Engineer: The target is ribosome-binding factor A from Desulforamulus reducens: MSHRPERVAEAIKKEVADLIRNDIKDPRIGFVTITGVEVTRDLSFAKIFISVMGSDAHRQETLSILQKSAGYMRSEIGRRIKLRHAPELIFKLDTSLDHGTRIAEILHEINSQEAKPTHE

The starting antibody Fv, numbered sequentially along each chain, is: VH: QVQLKESGPGLVAPSQSLSITCTVSGFSLTSPEDSWIRQPPGKGLEWLGVIESSGAAYYNSAFLSRLSISKDNSKSQVFLKMNSLQTDDTAIYYCVRSEKDYEIVWGAGTTVTVSS VL: DVLMTQTPLSLPVSLGDQASISCRSSQSLLDEFGDNLLEWYLQKPGQSPQLLIYKASNRFSGVPDRFSGSGSGTDFTLKINRVEAEDLGLYYCFQDVDVRLTFGGGTKLEIK

This is the structural model for those sequences.
Amino acid sequence: MSHRPERVAEAIKKEVADLIRNDIKDPRIGFVTITGVEVTRDLSFAKIFISVMGSDAHRQETLSILQKSAGYMRSEIGRRIKLRHAPELIFKLDTSLDHGTRIAEILHEINSQEAKPTHE
Amino acid sequence: QVQLKESGPGLVAPSQSLSITCTVSGFSLTSPEDSWIRQPPGKGLEWLGVIESSGAAYYNSAFLSRLSISKDNSKSQVFLKMNSLQTDDTAIYYCVRSEKDYEIVWGAGTTVTVSS
Amino acid sequence: DVLMTQTPLSLPVSLGDQASISCRSSQSLLDEFGDNLLEWYLQKPGQSPQLLIYKASNRFSGVPDRFSGSGSGTDFTLKINRVEAEDLGLYYCFQDVDVRLTFGGGTKLEIK
Repeated sequence: MSHRPERVAEAIKKEVADLIRNDIKDPRIGFVTITGVEVTRDLSFAKIFISVMGSDAHRQETLSILQKSAGYMRSEIGRRIKLRHAPELIFKLDTSLDHGTRIAEILHEINSQEAKPTHE
Repeated sequence: QVQLKESGPGLVAPSQSLSITCTVSGFSLTSPEDSWIRQPPGKGLEWLGVIESSGAAYYNSAFLSRLSISKDNSKSQVFLKMNSLQTDDTAIYYCVRSEKDYEIVWGAGTTVTVSS
Repeated sequence: DVLMTQTPLSLPVSLGDQASISCRSSQSLLDEFGDNLLEWYLQKPGQSPQLLIYKASNRFSGVPDRFSGSGSGTDFTLKINRVEAEDLGLYYCFQDVDVRLTFGGGTKLEIK
């Protein structure tokens, strides 16, 4: 058993990090670290956890900008990794240090939605 | 070293439900996937479904209406539930854990007989 | 779903013969990284299946070099050079490119 979704997740982590560093030219984006990527087995969704240095307001602003750029990044990732259908990108702040229980709740919530195929 | 042990009912009456528990021992550092696979007497292997480390489950299309896979990470257990059993559901049921780099561990299997 | 067609269903051999098992898939098993996501398993009598070959052609650790896998896309072959008694059993091909995993129907390798 190949663990193909995990390989795709690692490739997405690399490519999104590169896109944020080199292609998203918005000065309001702070120093961003991708702490993890989770991809559904059918490759419909990729959840991208980020850590942002600065205030809570700056973190939320950075999250908003990245989510608005998700369509562009999805298209680029599909081209770079040669995916037939690139996953929808969902950015989340990594709050594990502050709210470890909350992260478990978010993962459960996303996985419950993904257990039923969305229309594609 | 990871080990898997299936625990099931052995004998089940037709039209009833099957519940099998897979207890996983040992430690894993990767994102494991757990599959259920069955083998009817004298027949080939049949993949039933998989549950990812995230809890998302995917099923063989022939079983979608009557099969459920779930897990309890706090107990290191994976569960199979199958409804509306018939005699052709008689098989050895395996749980299988897959780790990265083709590290695959099979349980010994548990025999389920569906008979009046 | 990806259909996996395995031939022959039964393969009687003499010890020392070469054996060849074919597996065909209804869809390409090639992934985004250039790997064919096809595995070969052997189930010896009374045992759980064991992995022989992964990514169509790579022998798993501890598998003798008399086992070789080949093929790409939709056509795959397992060859056993000089069959030994310990090689007898049920052989399965398996695909892992689709979200729903599937086995071939199996091939019984047995002595004439």

Analyst: All structures and effects discussed here are predicted, and none comes from measurement.

Engineer: How does L:V99->D, in the third light-chain loop, alter recognition of the target?

Analyst: Predicted recognition improves, and this mutant becomes the template. Like valine, aspartate rests against the target's R41 and D42. Meanwhile H:E52 trades its packing and backbone hydrogen bond with R41 for a salt bridge. Extra negative charge around that arginine may outweigh repulsion from D42.

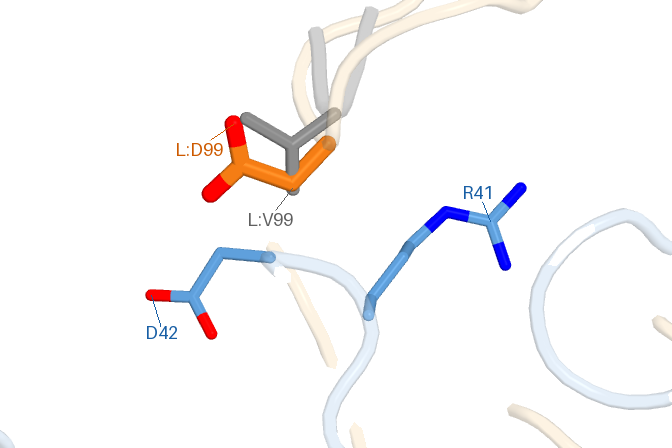
L:V99->D beside R41 and D42, with the old side chain gray, the new one orange and target residues blue. Dashes in these pictures mark polar contacts in a single prediction; the text goes by what most predictions agree on, which may be fewer bonds.

Engineer: Is it correct that L:L37->I outperforms the template?

Analyst: Incorrect; it is predicted to underperform. In the first light-chain loop, leucine touches the target's S2 and R4, whereas isoleucine keeps only S2. Branching nearer the backbone probably fits less well. Contacts also shift around the target's R41, where H:E52 loses its salt bridge.

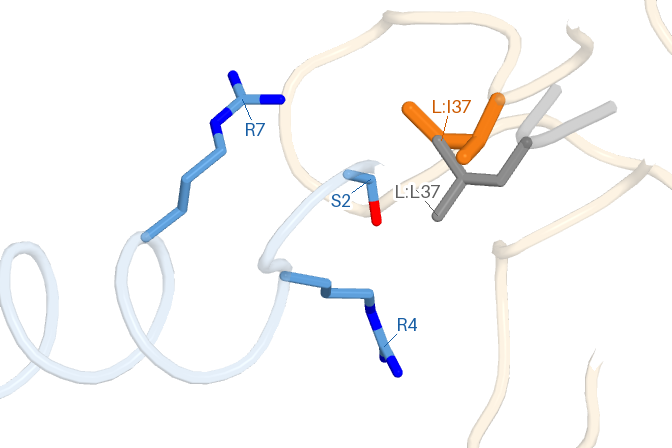
L:L37->I with target residues S2, R4 and R7.

Engineer: What is your verdict on L:V97->Y: help, hindrance or neither?

Analyst: A predicted help, so it joins the template. Valine offers only a backbone hydrogen bond to the target's R4. Tyrosine keeps that, while its side chain packs against and hydrogen-bonds to both R4 and R84. An aromatic ring with a hydroxyl suits arginine's flat, hydrogen-donating end. The L:L30 backbone also gains a bond to R84.

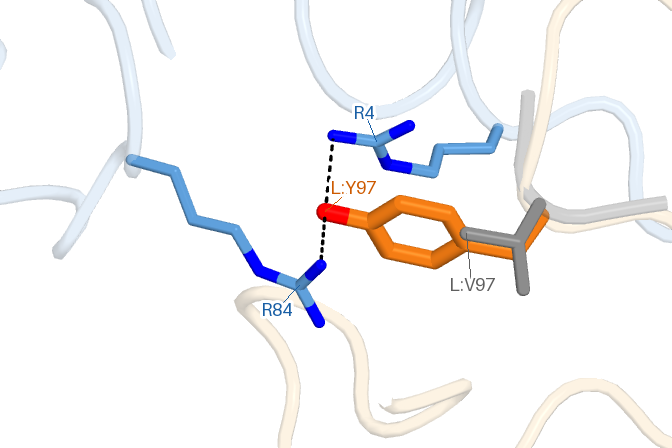
L:V97->Y with the target's R4 and R84.

Engineer: Does L:D96->H + L:Y97->D weaken binding?

Analyst: Yes, predicted binding is far weaker. In the template, L:D96 holds the target's M1 and S2, and L:Y97 engages R4 and R84. The mutant cannot be placed reliably on the target, so its contacts are unknown, and neither substitution can be blamed alone.

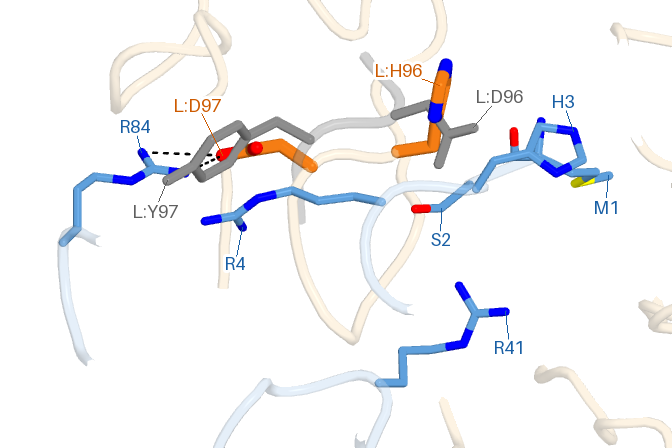
L:D96->H + L:Y97->D with target residues M1, S2, H3, R4, R41 and R84.

Engineer: Does H:E99->Q, in the third heavy-chain loop, make this a weaker binder?

Analyst: No, predicted binding is essentially unchanged, and the template stays. Glutamate bonds to the target's histidine H3 through its backbone, while glutamine only grazes that residue. Neither the charge nor that bond seems essential.

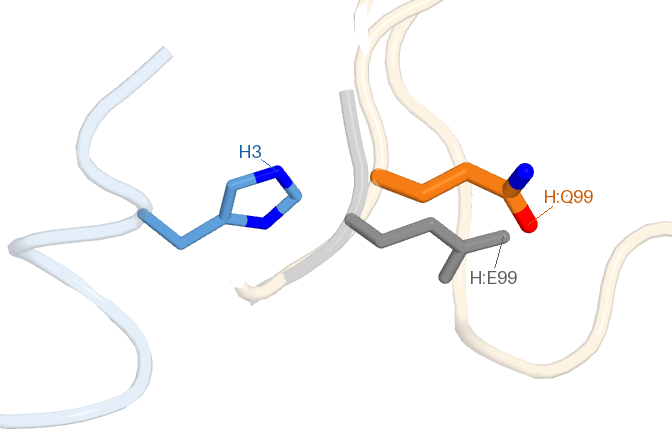
H:E99->Q beside the target's H3.

Engineer: How does L:L101->Y affect recognition?

Analyst: Predicted recognition stays about level. Leucine scarcely reaches the target's M1 and R41; tyrosine packs against the first and hydrogen-bonds to the second. However, the L:D96 backbone loses its bond to the target's S2, which may cancel the gain. Leucine stays.

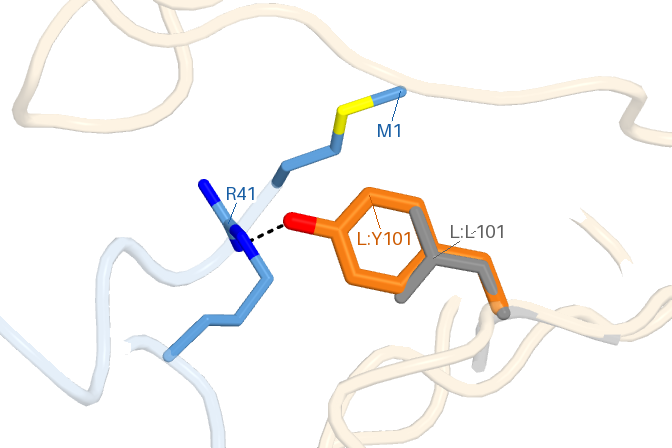
L:L101->Y with the target's M1 and R41, the old binder overlaid on the new pose.

Engineer: Would H:Y102->N outperform the template?

Analyst: No, predicted performance is on par. Tyrosine lies against the target's M1 and S2, and the smaller asparagine hardly meets either. That packing appears dispensable, perhaps because other residues also surround M1, but the template keeps tyrosine.

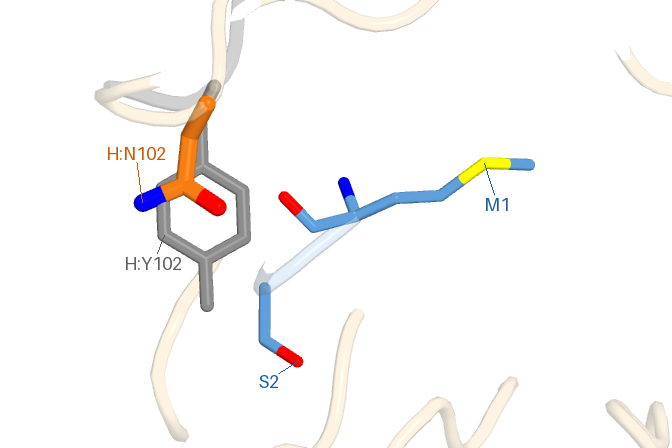
H:Y102->N with the target's M1 and S2, the old binder superimposed on the new pose.

Engineer: Is L:E39->Y + L:Y97->E a help, a hindrance or neither?

Analyst: A large predicted hindrance. Either side chain at L:39 makes only marginal contact. Glutamate at L:97 forms a salt bridge with the target's R4 but gives up R84 and the ring's packing. H:S98 also loses its hydrogen bonds to the target's M1 and H3. The new salt bridge does not rescue the pair, though their separate effects are unknown.

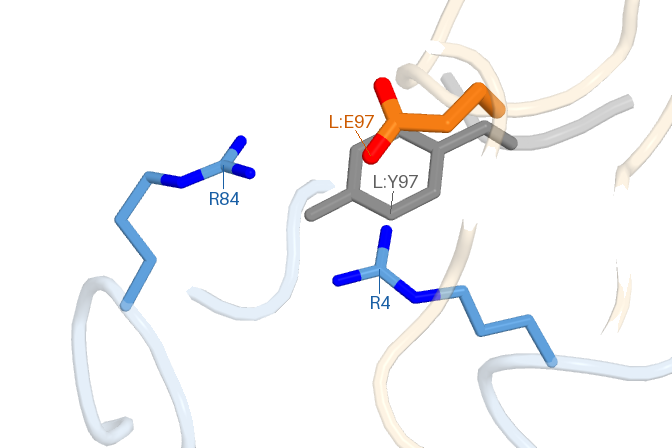
The L:Y97->E substitution with the target's R4 and R84.

Engineer: Can you tell me whether L:Y97->A weakens binding?

Analyst: Yes, it gives a weaker predicted binder. Alanine only brushes the target's R4 and misses R84, and L:L30 loses its backbone bond to R84. Together with the valine comparison, this suggests that tyrosine's reach across both arginines is what counts.

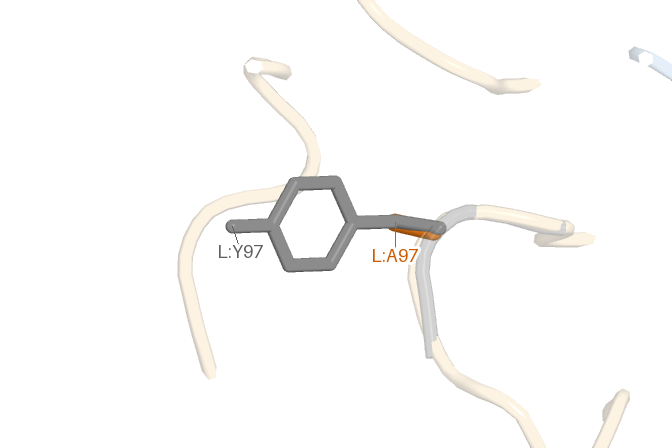
L:Y97->A, the old binder overlaid on the new pose, with no target residue near enough to draw.

Engineer: Does H:S35->T, in the first heavy-chain loop, make binding weaker?

Analyst: No, predicted binding holds about steady, so serine stays. Threonine's extra methyl turns a glancing contact with the target's M1 into packing. The loss of hydrogen bonds elsewhere, to the target's M1, H3 and R84, may offset that.

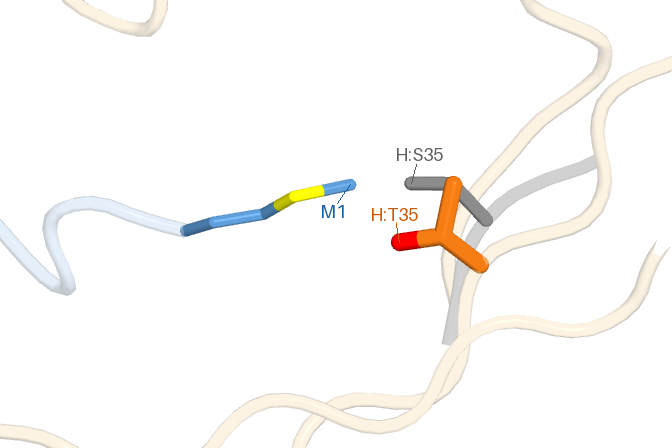
H:S35->T beside the target's M1.

Engineer: How does L:D96->N alter recognition?

Analyst: Predicted recognition worsens sharply. Asparagine still touches the target's M1 and bonds to the S2 backbone, but loses the other S2 contacts, and H:S98 loses its bonds to the target's M1 and H3. The two side chains are nearly the same shape, so the negative charge probably matters, plausibly because the target's positive amino terminus and R41 lie nearby.

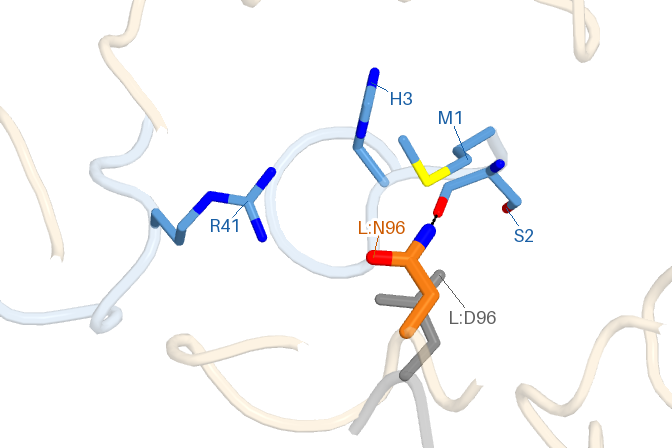
L:D96->N with target residues M1, S2, H3 and R41.

Engineer: Is it right to say H:S35->H + H:Y58->W outperforms the template?

Analyst: Correct, it is predicted to, and both substitutions are carried forward. Histidine packs against the target's M1, which serine hardly reaches. In the second heavy-chain loop, tryptophan spreads over the target's T40, R41 and D42, where tyrosine covers just R41. Broader packing may outweigh the hydrogen bonds lost to M1 and S2, but neither substitution can take sole credit.

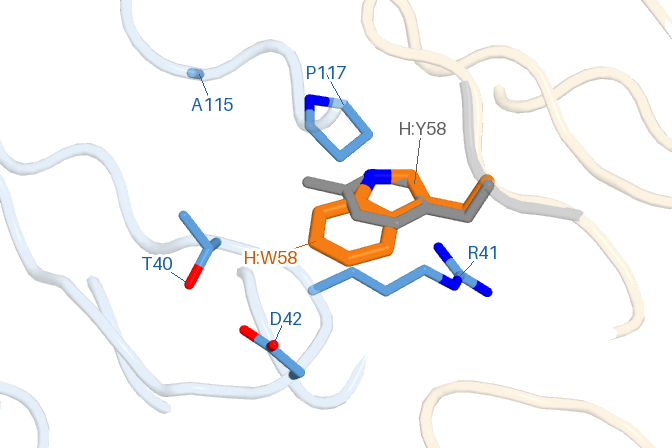
H:Y58->W with target residues T40, R41, D42, A115 and P117, the old binder overlaid on the new pose.

Engineer: And your verdict on H:V50->P + H:S98->Y?

Analyst: A severe hindrance to predicted binding. Proline gives up valine's packing on the target's R41. Tyrosine still touches the target's M1 but loses serine's hydrogen bonds to H3, and H:E33 and H:E99 lose contact with that histidine too. The ring may be too bulky, or proline may distort the backbone; the pair cannot separate these explanations.

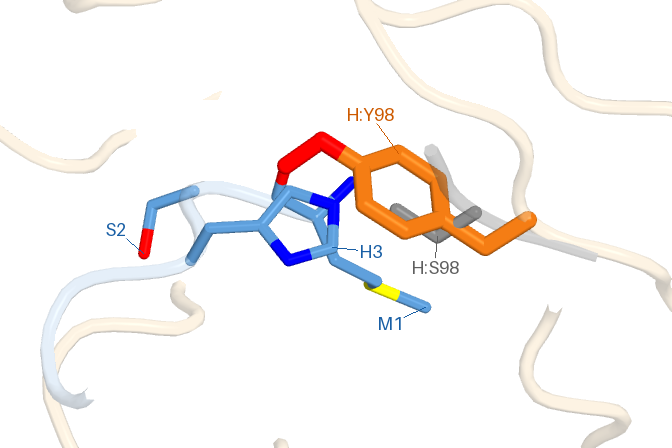
The H:S98->Y substitution with the target's M1, S2 and H3.

Engineer: I wonder whether L:L30->D makes a weaker binder.

Analyst: Not weaker, just equivalent in the predictions, so leucine remains. Both residues bond to the target's R84 through the backbone, which probably explains why the side chain matters little. Aspartate forms no salt bridge.

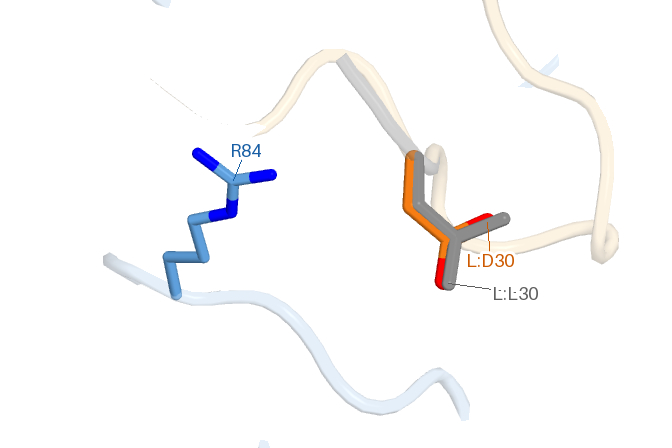
L:L30->D beside the target's R84.

Engineer: Does H:Y59->V weaken binding?

Analyst: No, predicted binding is about the same, and tyrosine stays. Neither residue makes lasting contact with the target. L:D99 loses a backbone bond to the target's R41 at no evident cost.

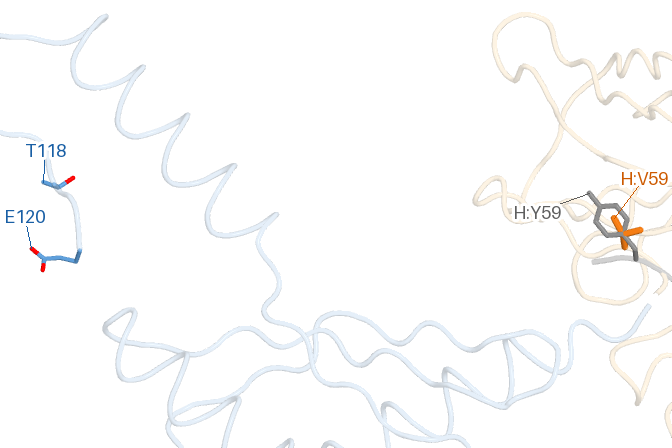
H:Y59->V with the target's T118 and E120.

Engineer: Which design is best overall?

Analyst: The one carrying L:V99->D + L:V97->Y + H:S35->H + H:Y58->W, predicted to bind far better than the starting antibody, with a confidently modelled interface: VH: QVQLKESGPGLVAPSQSLSITCTVSGFSLTSPEDHWIRQPPGKGLEWLGVIESSGAAWYNSAFLSRLSISKDNSKSQVFLKMNSLQTDDTAIYYCVRSEKDYEIVWGAGTTVTVSS VL: DVLMTQTPLSLPVSLGDQASISCRSSQSLLDEFGDNLLEWYLQKPGQSPQLLIYKASNRFSGVPDRFSGSGSGTDFTLKINRVEAEDLGLYYCFQDYDDRLTFGGGTKLEIK

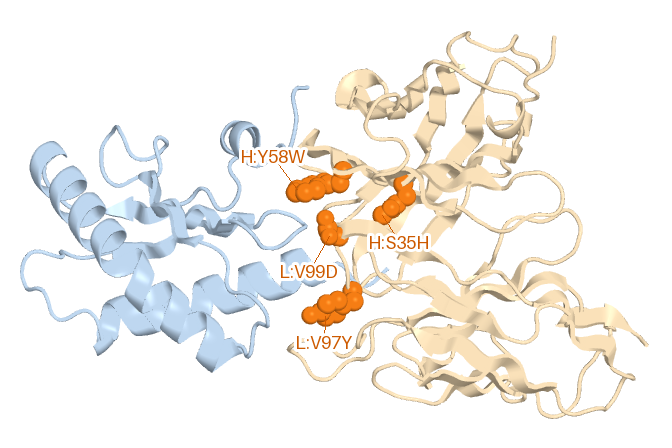
The final complex, with the target pale blue, the binder pale orange and the changed side chains as orange spheres.

Engineer: What does this target want from a binder?

Analyst: The predictions favor enclosing its amino-terminal residues and meeting its arginines with acidic and aromatic side chains. Around the target's M1 to R4, they favor aspartate at L:96, leucine at L:37 and tyrosine at L:97, which also reaches R84. Around the target's R41, they favor aspartate at L:99, alongside salt bridges from H:E33 and H:E52. Tryptophan at H:58 and histidine at H:35 are supported as a pair.

L:D31, L:E32 and L:D35 pair with the target's R4 and R7, and L:F33 packs against its helix, though no mutant tests them. L:30, L:101, H:59, H:99 and H:102 tolerate the substitutions tried.

The predictions argue against neutralizing L:D96, shrinking L:Y97, putting isoleucine at L:37, or combining proline at H:50 with tyrosine at H:98. They also caution against valuing a new contact without checking which hydrogen bonds disappear elsewhere.